The starting design is a 93-residue minibinder against the rhodanese domain of mouse thiosulfate sulfurtransferase. Every statement about binding rests on a predicted interface: structures and outcomes alike are computed, not measured.

Target sequence: LGPSLRVLDASWYSPGTRQARKEYQERHVPGASFFDIEECRDTTSPYEMMLPSEAHFGDYVGNLGISNDTHVVVYDGDDLGSFYAPRVWWMFRVFGHRTVSVLNGGFRNWLKEGHPVTS

Starting binder: RRLKPASKAVVELADEILDLFGLSKSQADVHAYVDDKGTDILIIVFNGRAQLFYQDKKGQAAFYSPPLSKLEAQIRRHFDDDVSDELMDAVNQ

Modelled complex:
């Protein structure tokens, strides 16, 4: 078997436009977990999207099945392909997890090429 | 002027982000600075969208992906008026 691999749906959309978690629940790359940027952040800050502590990040991704040996692929469902995923990719890099990449063409391209999805 | 050219690390981050989008440097407007408090600031504008990154010298950092119409408001939440004016002047050039 190959190395450990986890795929993350890192979609986030402005309130009142699209519902990222609902869209993930309806269809996603098989085996993908939802990465909720609203949860994995510095909750003590009045500003959204601030980086969490290293400990908070480690607990969050560990509960998603990610360890130091896990290859992580991040995607989102934006119409441009991948627009929100880079901030999650960067977050992994900041905390020392460099085996991380962004799905080429995002979820839009995954669907366009006819790859499988699940609910 | 409150802004100086960004560090090499920030310029390299910008290049990596463009690669993730599949964009050449000619397809996006990149604005990369450090302010007089040592905060690294990166703004990338393309296709009516923006990426706004900043990291201060204390390690506080954020990475936002607003629509371009919301970029100024986002900048002004985090920077004083002088820095915000300089950033918006650069973005609007």
């Amino acid at each position: 078997l190959g190395p450990s691999l986890r795929v993350l749906d890192a979609s986030w959309y402005s309130p009142g436009t699209r519902q990222a978690r609902k869209e993930y629940q309806e269809r996603h790359v098989p085996g993908a977990s939802f990465f909720d940027i609203e949860e994995c952040r510095d909750t003590t800050s009045p500003y959204e999207m601030m980086l969490p502590s290293e400990a908070h990040f480690g607990d969050y991704v560990g509960n998603l099945g990610i360890s130091n040996d896990t290859h992580v692929v991040v995607y989102d469902g934006d119409d441009l392909g991948s627009f929100y995923a880079p901030r999650v990719w960067w977050m992994f890099r900041v905390f020392g997890h460099r085996t991380v990449s962004v799905l080429n063409g995002g979820f839009r391209n995954w669907l366009k090429e006819g790859h499988p999805v699940t609910s | 002027r409150r802004l100086k050219p960004a560090s090499k690390a920030v310029v390299e981050l910008a290049d990596e982000i463009l690669d993730l989008f599949g964009l050449s440097k000619s397809q996006a407007d990149v604005h990369a600075y450090v302010d007089d408090k040592g905060t690294d600031i990166l703004i990338i504008v393309f296709n009516g969208r923006a990426q706004l990154f900043y990291q201060d010298k204390k390690g506080q950092a954020a990475f936002y992906s607003p629509p371009l119409s919301k970029l100024e408001a986002q900048i002004r939440r985090h920077f004083d008026d002088d820095v915000s004016d300089e950033l918006m002047d650069a973005v609007n050039q």

The binder's strand 5 runs along a target loop, with binder Ala61 hydrogen-bonded to target Leu51, backbone to backbone. Helix 1 lies against the target's helical Pro86, Trp89 and Trp90. Strands 3 to 5 gather around target Phe83, and helix 2 meets target Tyr47 and Glu48. Each trial edits the parent, meaning the best binder design so far, and is compared with it.

## Trial 1: p.Gln51Leu

Binder Gln51, in strand 4, hydrogen-bonds to the backbone of target Phe83. Checked in silico, p.Gln51Leu looks like a downgrade, and the parent stays.

Leucine makes no lasting target contact, although binder Phe63 gains contact with target Pro86. The likely cost is the hydrogen bond, which a hydrocarbon side chain cannot supply.

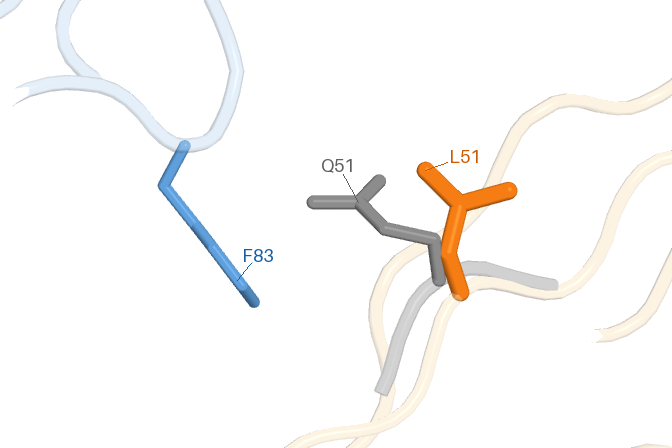
The p.Gln51Leu edit beside target Phe83, with the old side chain gray, the new one orange and target residues blue. Here and below, any dashes link polar atoms that lie close in one sampled model; the discussion ignores those that don't recur across predictions.

## Trial 2: p.Ala61Gly

Besides its backbone bond to target Leu51, binder Ala61 in strand 5 rests against that residue and target Trp90. The sequence containing p.Ala61Gly is predicted to bind more tightly and becomes the parent.

Glycine keeps the backbone bond and gives up the packing. Removing the methyl group may let the strand settle more comfortably, but the contacts alone do not explain the gain.

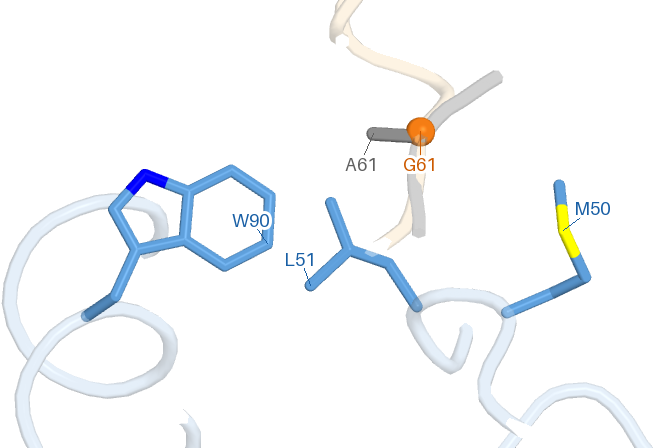
The p.Ala61Gly edit with target Met50, Leu51 and Trp90.

## Trial 3: p.His78Phe

Binder His78, in helix 2, leans on target Tyr47. Carrying p.His78Phe, the binder is impaired in modelled binding relative to the parent, so the edit is dropped.

Phenylalanine still meets Tyr47, leaving no obvious lost contact to blame. Histidine's smaller, polar ring may suit this site better.

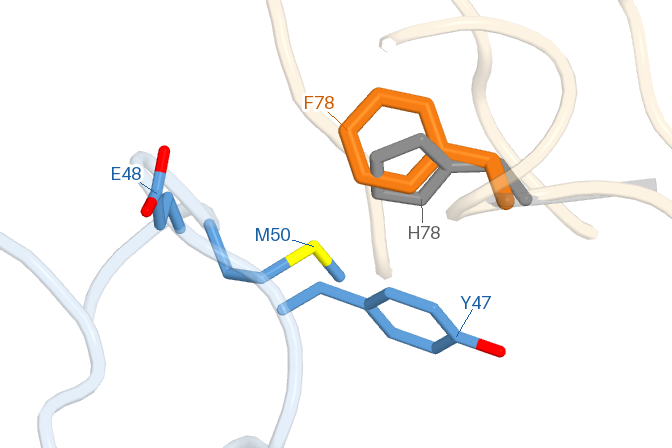
The p.His78Phe edit with target Tyr47, Glu48 and Met50.

## Trial 4: p.Phe63Asp and p.His78Tyr

In the parent, strand 5's Phe63 sits against target Pro86, Arg87 and Trp90, while binder His78 touches target Tyr47. Together, p.Phe63Asp and p.His78Tyr are expected to weaken binding greatly, and neither is kept.

The complex cannot be placed reliably, so the new contacts are unknown. Putting a charge where an aromatic ring covered a largely nonpolar surface is a plausible cause, but the two edits are not separated.

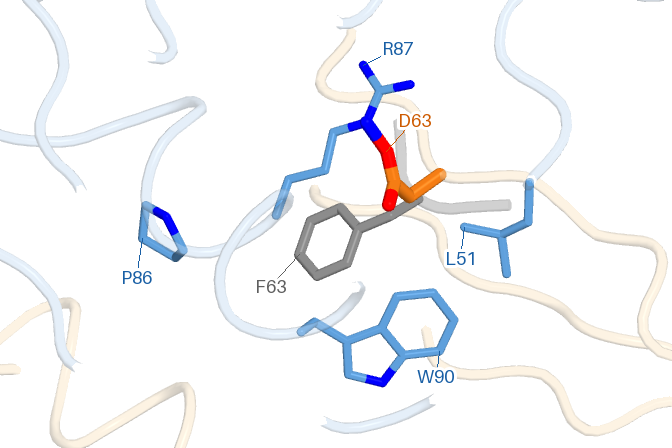
The p.Phe63Asp edit with target Leu51, Pro86, Arg87 and Trp90.

## Trial 5: p.Leu13Tyr and p.Arg77Ala

Binder Leu13, in helix 1, contacts target Trp89 and Trp90. Binder Arg77, in helix 2, lies against target Tyr47, makes a backbone hydrogen bond to it and forms a salt bridge with target Glu48. Swapped into the parent, p.Leu13Tyr and p.Arg77Ala severely impair predicted binding and are set aside.

Tyrosine keeps both tryptophan contacts and adds a hydrogen bond to Trp90, whereas alanine only grazes Tyr47. Losing the arginine's interactions seems the likelier cause, though tyrosine's bulk could contribute.

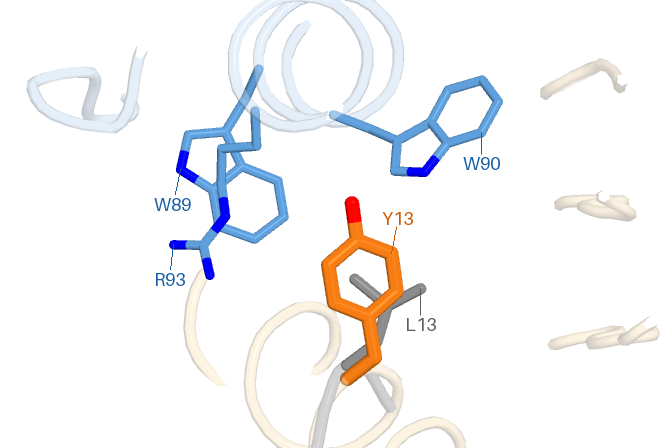
The p.Leu13Tyr edit with target Trp89, Trp90 and Arg93.

## Trial 6: p.Gln55Met

Binder Gln55, in strand 4, only brushes target Leu51, Trp90 and Val94. In silico, p.Gln55Met looks like a wash, and the parent keeps glutamine.

Methionine fits against these same residues more closely, as suits a nonpolar side chain. That extra contact brings no evident advantage.

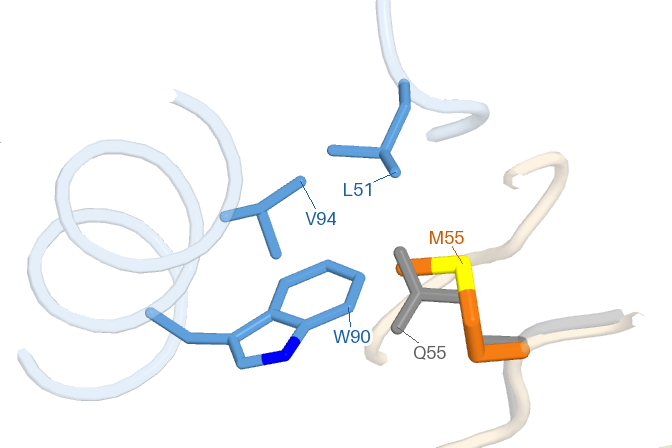
The p.Gln55Met edit with target Leu51, Trp90 and Val94.

## Trial 7: p.Glu16Leu and p.Tyr64Phe

Binder Glu16, in helix 1, touches target Trp89 and forms a salt bridge with target Arg93. Binder Tyr64, in strand 5, contacts target Glu48 and Met49 and hydrogen-bonds to the Glu48 backbone. The sequence containing p.Glu16Leu and p.Tyr64Phe is predicted to bind more loosely and is not carried forward.

Leucine retains Trp89 without the salt bridge, and phenylalanine meets target Met49 and Tyr84 without the hydrogen bond. Binder Arg77 also loses its backbone bond to target Tyr47. Any of these polar losses could matter.

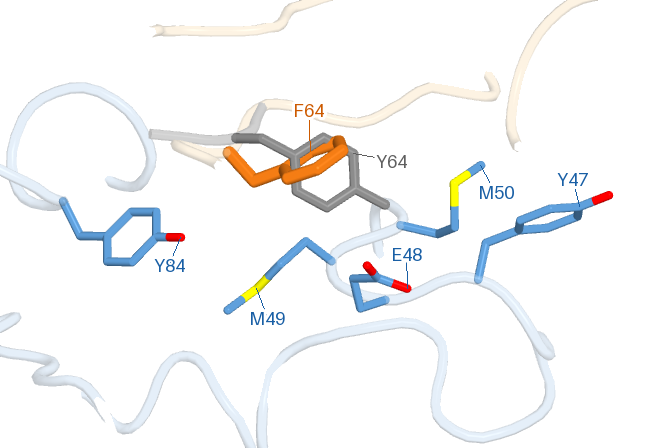
The p.Tyr64Phe edit with target Tyr47, Glu48, Met49, Met50 and Tyr84.

## Trial 8: p.Phe46Trp and p.Arg49Asn

Binder Phe46 in strand 3 and Arg49 in strand 4 both press on target Phe83. The arginine also contacts target Leu80 and pairs its charge with target Asp78. With p.Phe46Trp and p.Arg49Asn, the binder falls far below the parent in computed binding, and both edits are dropped.

Tryptophan finds no stable contact, and asparagine scarcely reaches Leu80 and Phe83. Losing the salt bridge and much of the packing around Phe83 probably explains the drop, though each edit's share is unknown.

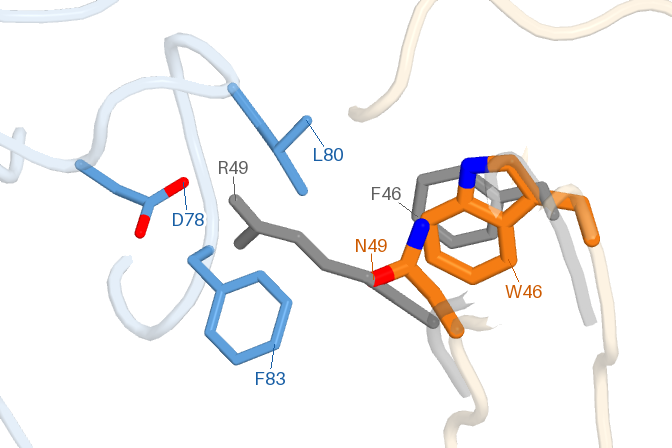
The p.Arg49Asn and p.Phe46Trp edits with target Asp78, Leu80 and Phe83.

## Trial 9: p.Tyr64Phe

This edit removes only the hydroxyl of binder Tyr64, the residue that touches target Glu48 and Met49 and bonds to the Glu48 backbone. Alone, p.Tyr64Phe is expected to leave binding about as it is, so the parent stands.

Phenylalanine keeps the Met49 contact, and the hydrogen bond appears dispensable. This points to p.Glu16Leu, alone or through the combination, as the liability in trial 7.

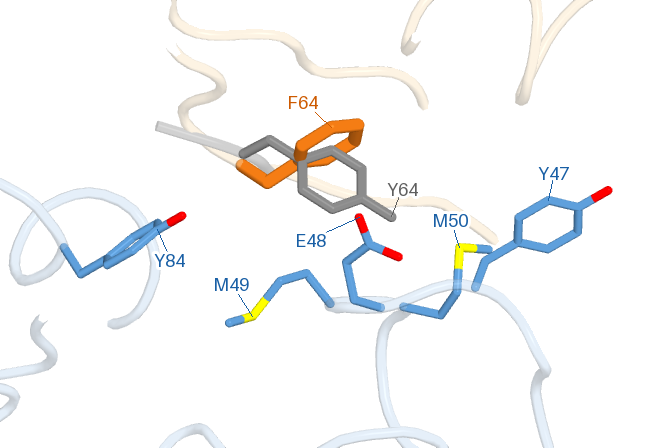
The p.Tyr64Phe edit among target Tyr47, Glu48, Met49, Met50 and Tyr84.

## Trial 10: p.Ala62Gly

Binder Ala62, in strand 5, rests on target Met50. Introduced into the parent, p.Ala62Gly impairs predicted binding and is not kept.

Glycine only skims target Met49, Met50 and Trp90, and binder Tyr64 loses its packing against target Glu48. Unlike the methyl at position 61, this one seems to fill useful space, and it may also steady the strand.

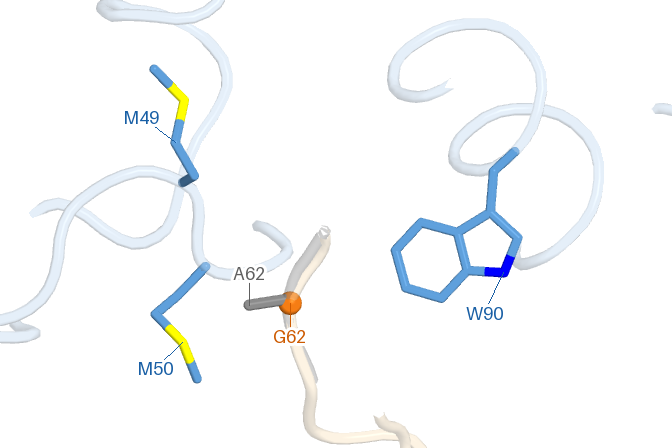
The p.Ala62Gly edit with target Met49, Met50 and Trp90.

## Trial 11: p.His78Glu

Here an acidic side chain replaces the ring of binder His78, which lies against target Tyr47. Assessed computationally, p.His78Glu looks like a downgrade, and histidine stays.

Glutamate hardly reaches Tyr47. Binder Tyr54 also loses contact with target Met50, and binder Tyr64 its bond to target Glu48. Weaker packing and a negative charge near Glu48 may both hurt, although trial 3 suggests that a ring alone is not enough.

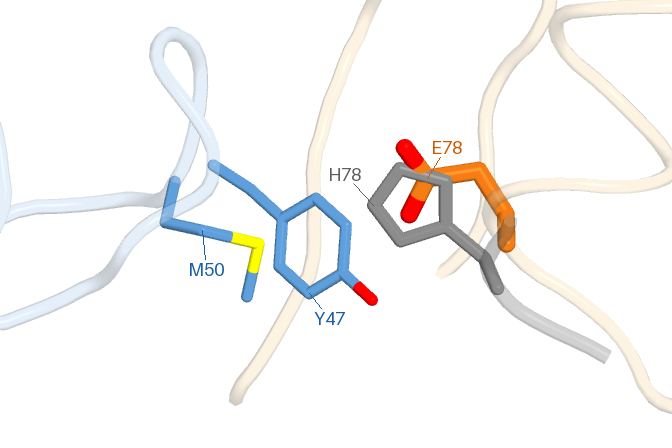
The p.His78Glu edit with target Tyr47 and Met50.

## Trial 12: p.Phe21Met

Binder Phe21, in helix 1, sits against target Ser82, Phe83 and Pro86. The sequence containing p.Phe21Met is modelled as binding more tightly and becomes the parent, retaining Gly61.

Methionine makes only glancing contact with Ser82 and Pro86, so added packing is not the explanation. A flexible chain may relieve crowding caused by the rigid ring.

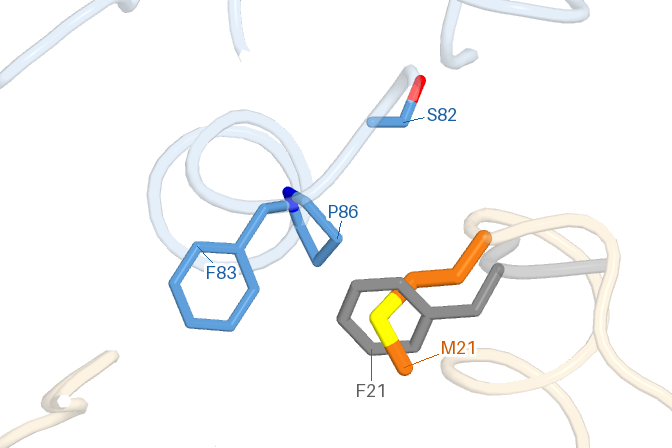
The p.Phe21Met edit with target Ser82, Phe83 and Pro86.

## Trial 13: p.Gln51Ile and p.Tyr54Ile

In the parent's strand 4, Gln51 touches target Phe83 and bonds to its backbone, while Tyr54 contacts target Met50. Carrying p.Gln51Ile and p.Tyr54Ile, the binder is essentially unchanged in predicted binding, and neither edit is adopted.

Binder Ile51 still touches Phe83, but Ile54 has no persistent contact. Elsewhere, binder Ala62 gains contact with target Met49, and binder Ser65 and Arg77 hydrogen-bond to the backbones of target Phe83 and Pro46, respectively. These gains may offset the losses.

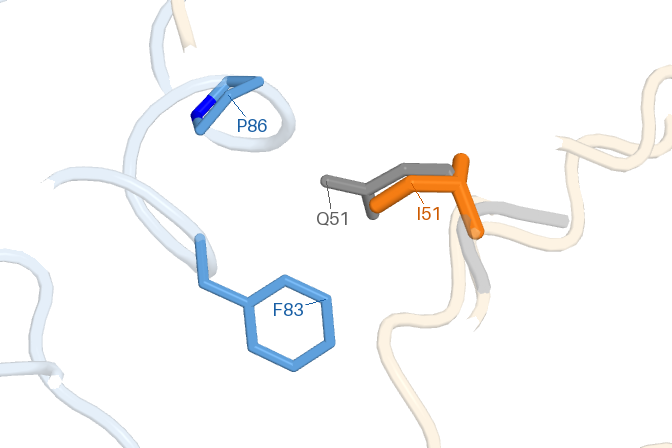
The p.Gln51Ile edit with target Phe83 and Pro86.

## Trial 14: p.Met21Thr

Binder Met21 lightly touches target Ser82 and Pro86. The p.Met21Thr edit is expected to weaken binding, so methionine remains.

Threonine's contacts, with target Leu80, Ser82 and Pro86, are similarly faint and do not explain the difference. Its short, polar, beta-branched side chain may suit helix 1 less well.

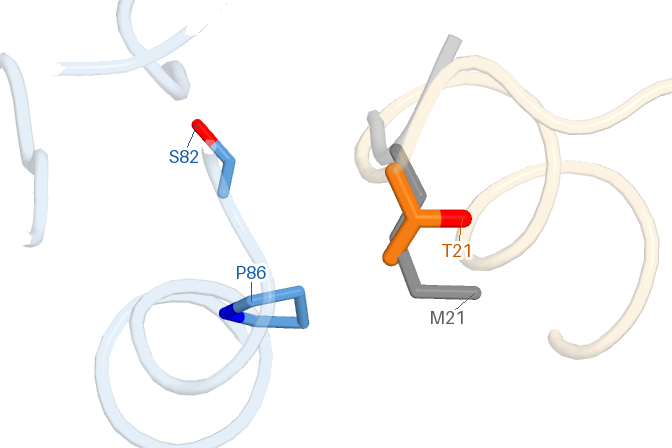
The p.Met21Thr edit with target Ser82 and Pro86.

## Trial 15: p.Phe63Tyr

Binder Phe63 nestles against target Pro86, Arg87 and Trp90. Swapped into the parent, p.Phe63Tyr does not appreciably alter computed binding and is not taken forward.

Tyrosine keeps the same partners. The ring appears to do the work, with the hydroxyl simply tolerated.

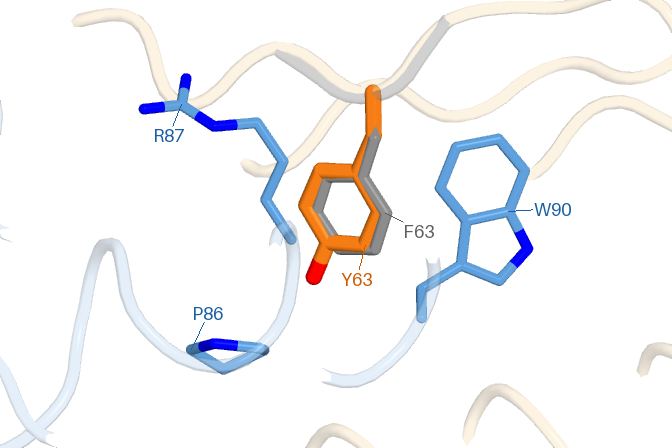
The p.Phe63Tyr edit with target Pro86, Arg87 and Trp90.

## Trial 16: p.Asn47Phe

Binder Asn47 sits in a loop, just within reach of target Leu80. Checked in silico, p.Asn47Phe comes out about even, and the parent is retained.

Phenylalanine makes no consistent target contact. The position is probably too peripheral for a larger nonpolar group to help.

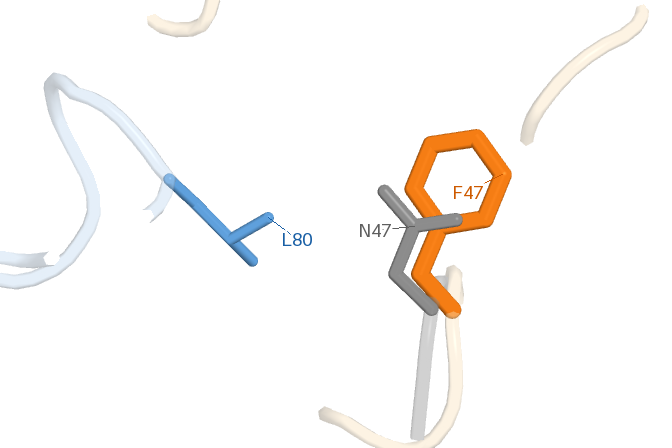
The p.Asn47Phe edit with target Leu80.

## Trial 17: p.Gln60Tyr and p.Pro66Leu

In the binder's strand 5, Gln60 has no regular target partner and Pro66 only brushes target Phe83. The sequence containing p.Gln60Tyr and p.Pro66Leu is predicted to bind more tightly, and both edits are kept.

Tyrosine lies against target Asp42 and Met50 and hydrogen-bonds to Asp42. Leucine still only brushes Phe83, but neighbouring binder Ser65 gains a hydrogen bond to that residue's backbone. The tyrosine's reach and an easing of the strand without proline are both plausible causes, and this trial cannot separate them.

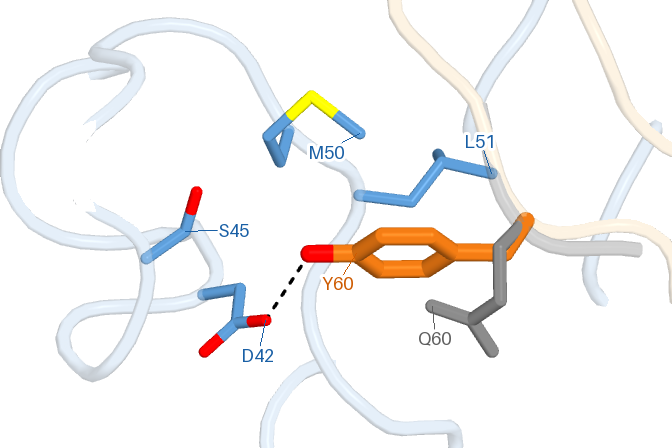
The p.Gln60Tyr edit with target Asp42, Ser45, Met50 and Leu51.

## The resulting design

The best design in the series carries p.Phe21Met, p.Gln60Tyr, p.Ala61Gly and p.Pro66Leu. Its predicted binding is far better than the starting design's, and its interface is modelled with confidence.

Final binder: RRLKPASKAVVELADEILDLMGLSKSQADVHAYVDDKGTDILIIVFNGRAQLFYQDKKGYGAFYSLPLSKLEAQIRRHFDDDVSDELMDAVNQ

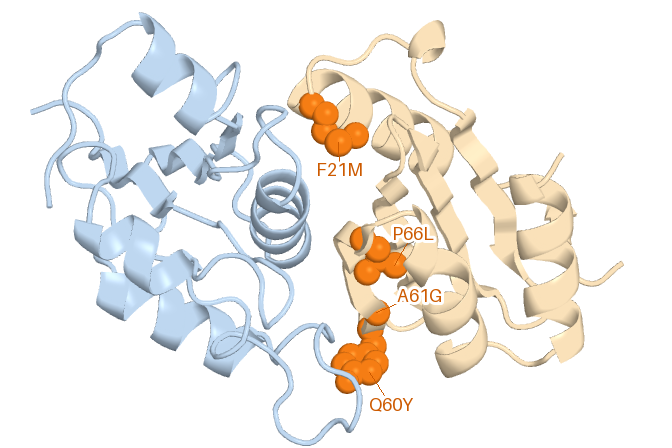
The whole final complex, with the target pale blue, the binder pale orange and side chains that differ from the start as orange spheres.

## What this target wants

The predictions favor a binder whose strand 5 follows the target loop closely: glycine at 61 bonded to target Leu51, alanine at 62 against target Met50, and phenylalanine or tyrosine at 63 and 64. They also favor binder Tyr60 and Leu66, tested only as a pair.

In helix 1, binder Leu13 and Leu20 cover the nonpolar surface around target Trp89, and methionine is preferred at 21 over phenylalanine or threonine. Binder Phe46, Gln51 and Ser65 hold target Phe83 through packing or bonds to its backbone, while histidine at 78 suits target Tyr47 better than phenylalanine or glutamate. The favored designs keep salt bridges from binder Glu16, Arg49 and Arg77 to target Arg93, Asp78 and Glu48, respectively, though the evidence for each comes from paired edits.

The predictions argue against removing those charges, against leucine at 51 or glycine at 62 and, less certainly, against aspartate at 63. They give no reward for added nonpolar bulk at binder positions 47 or 55, and the results at 21 and 61 suggest that a comfortable fit can matter more than extra contact.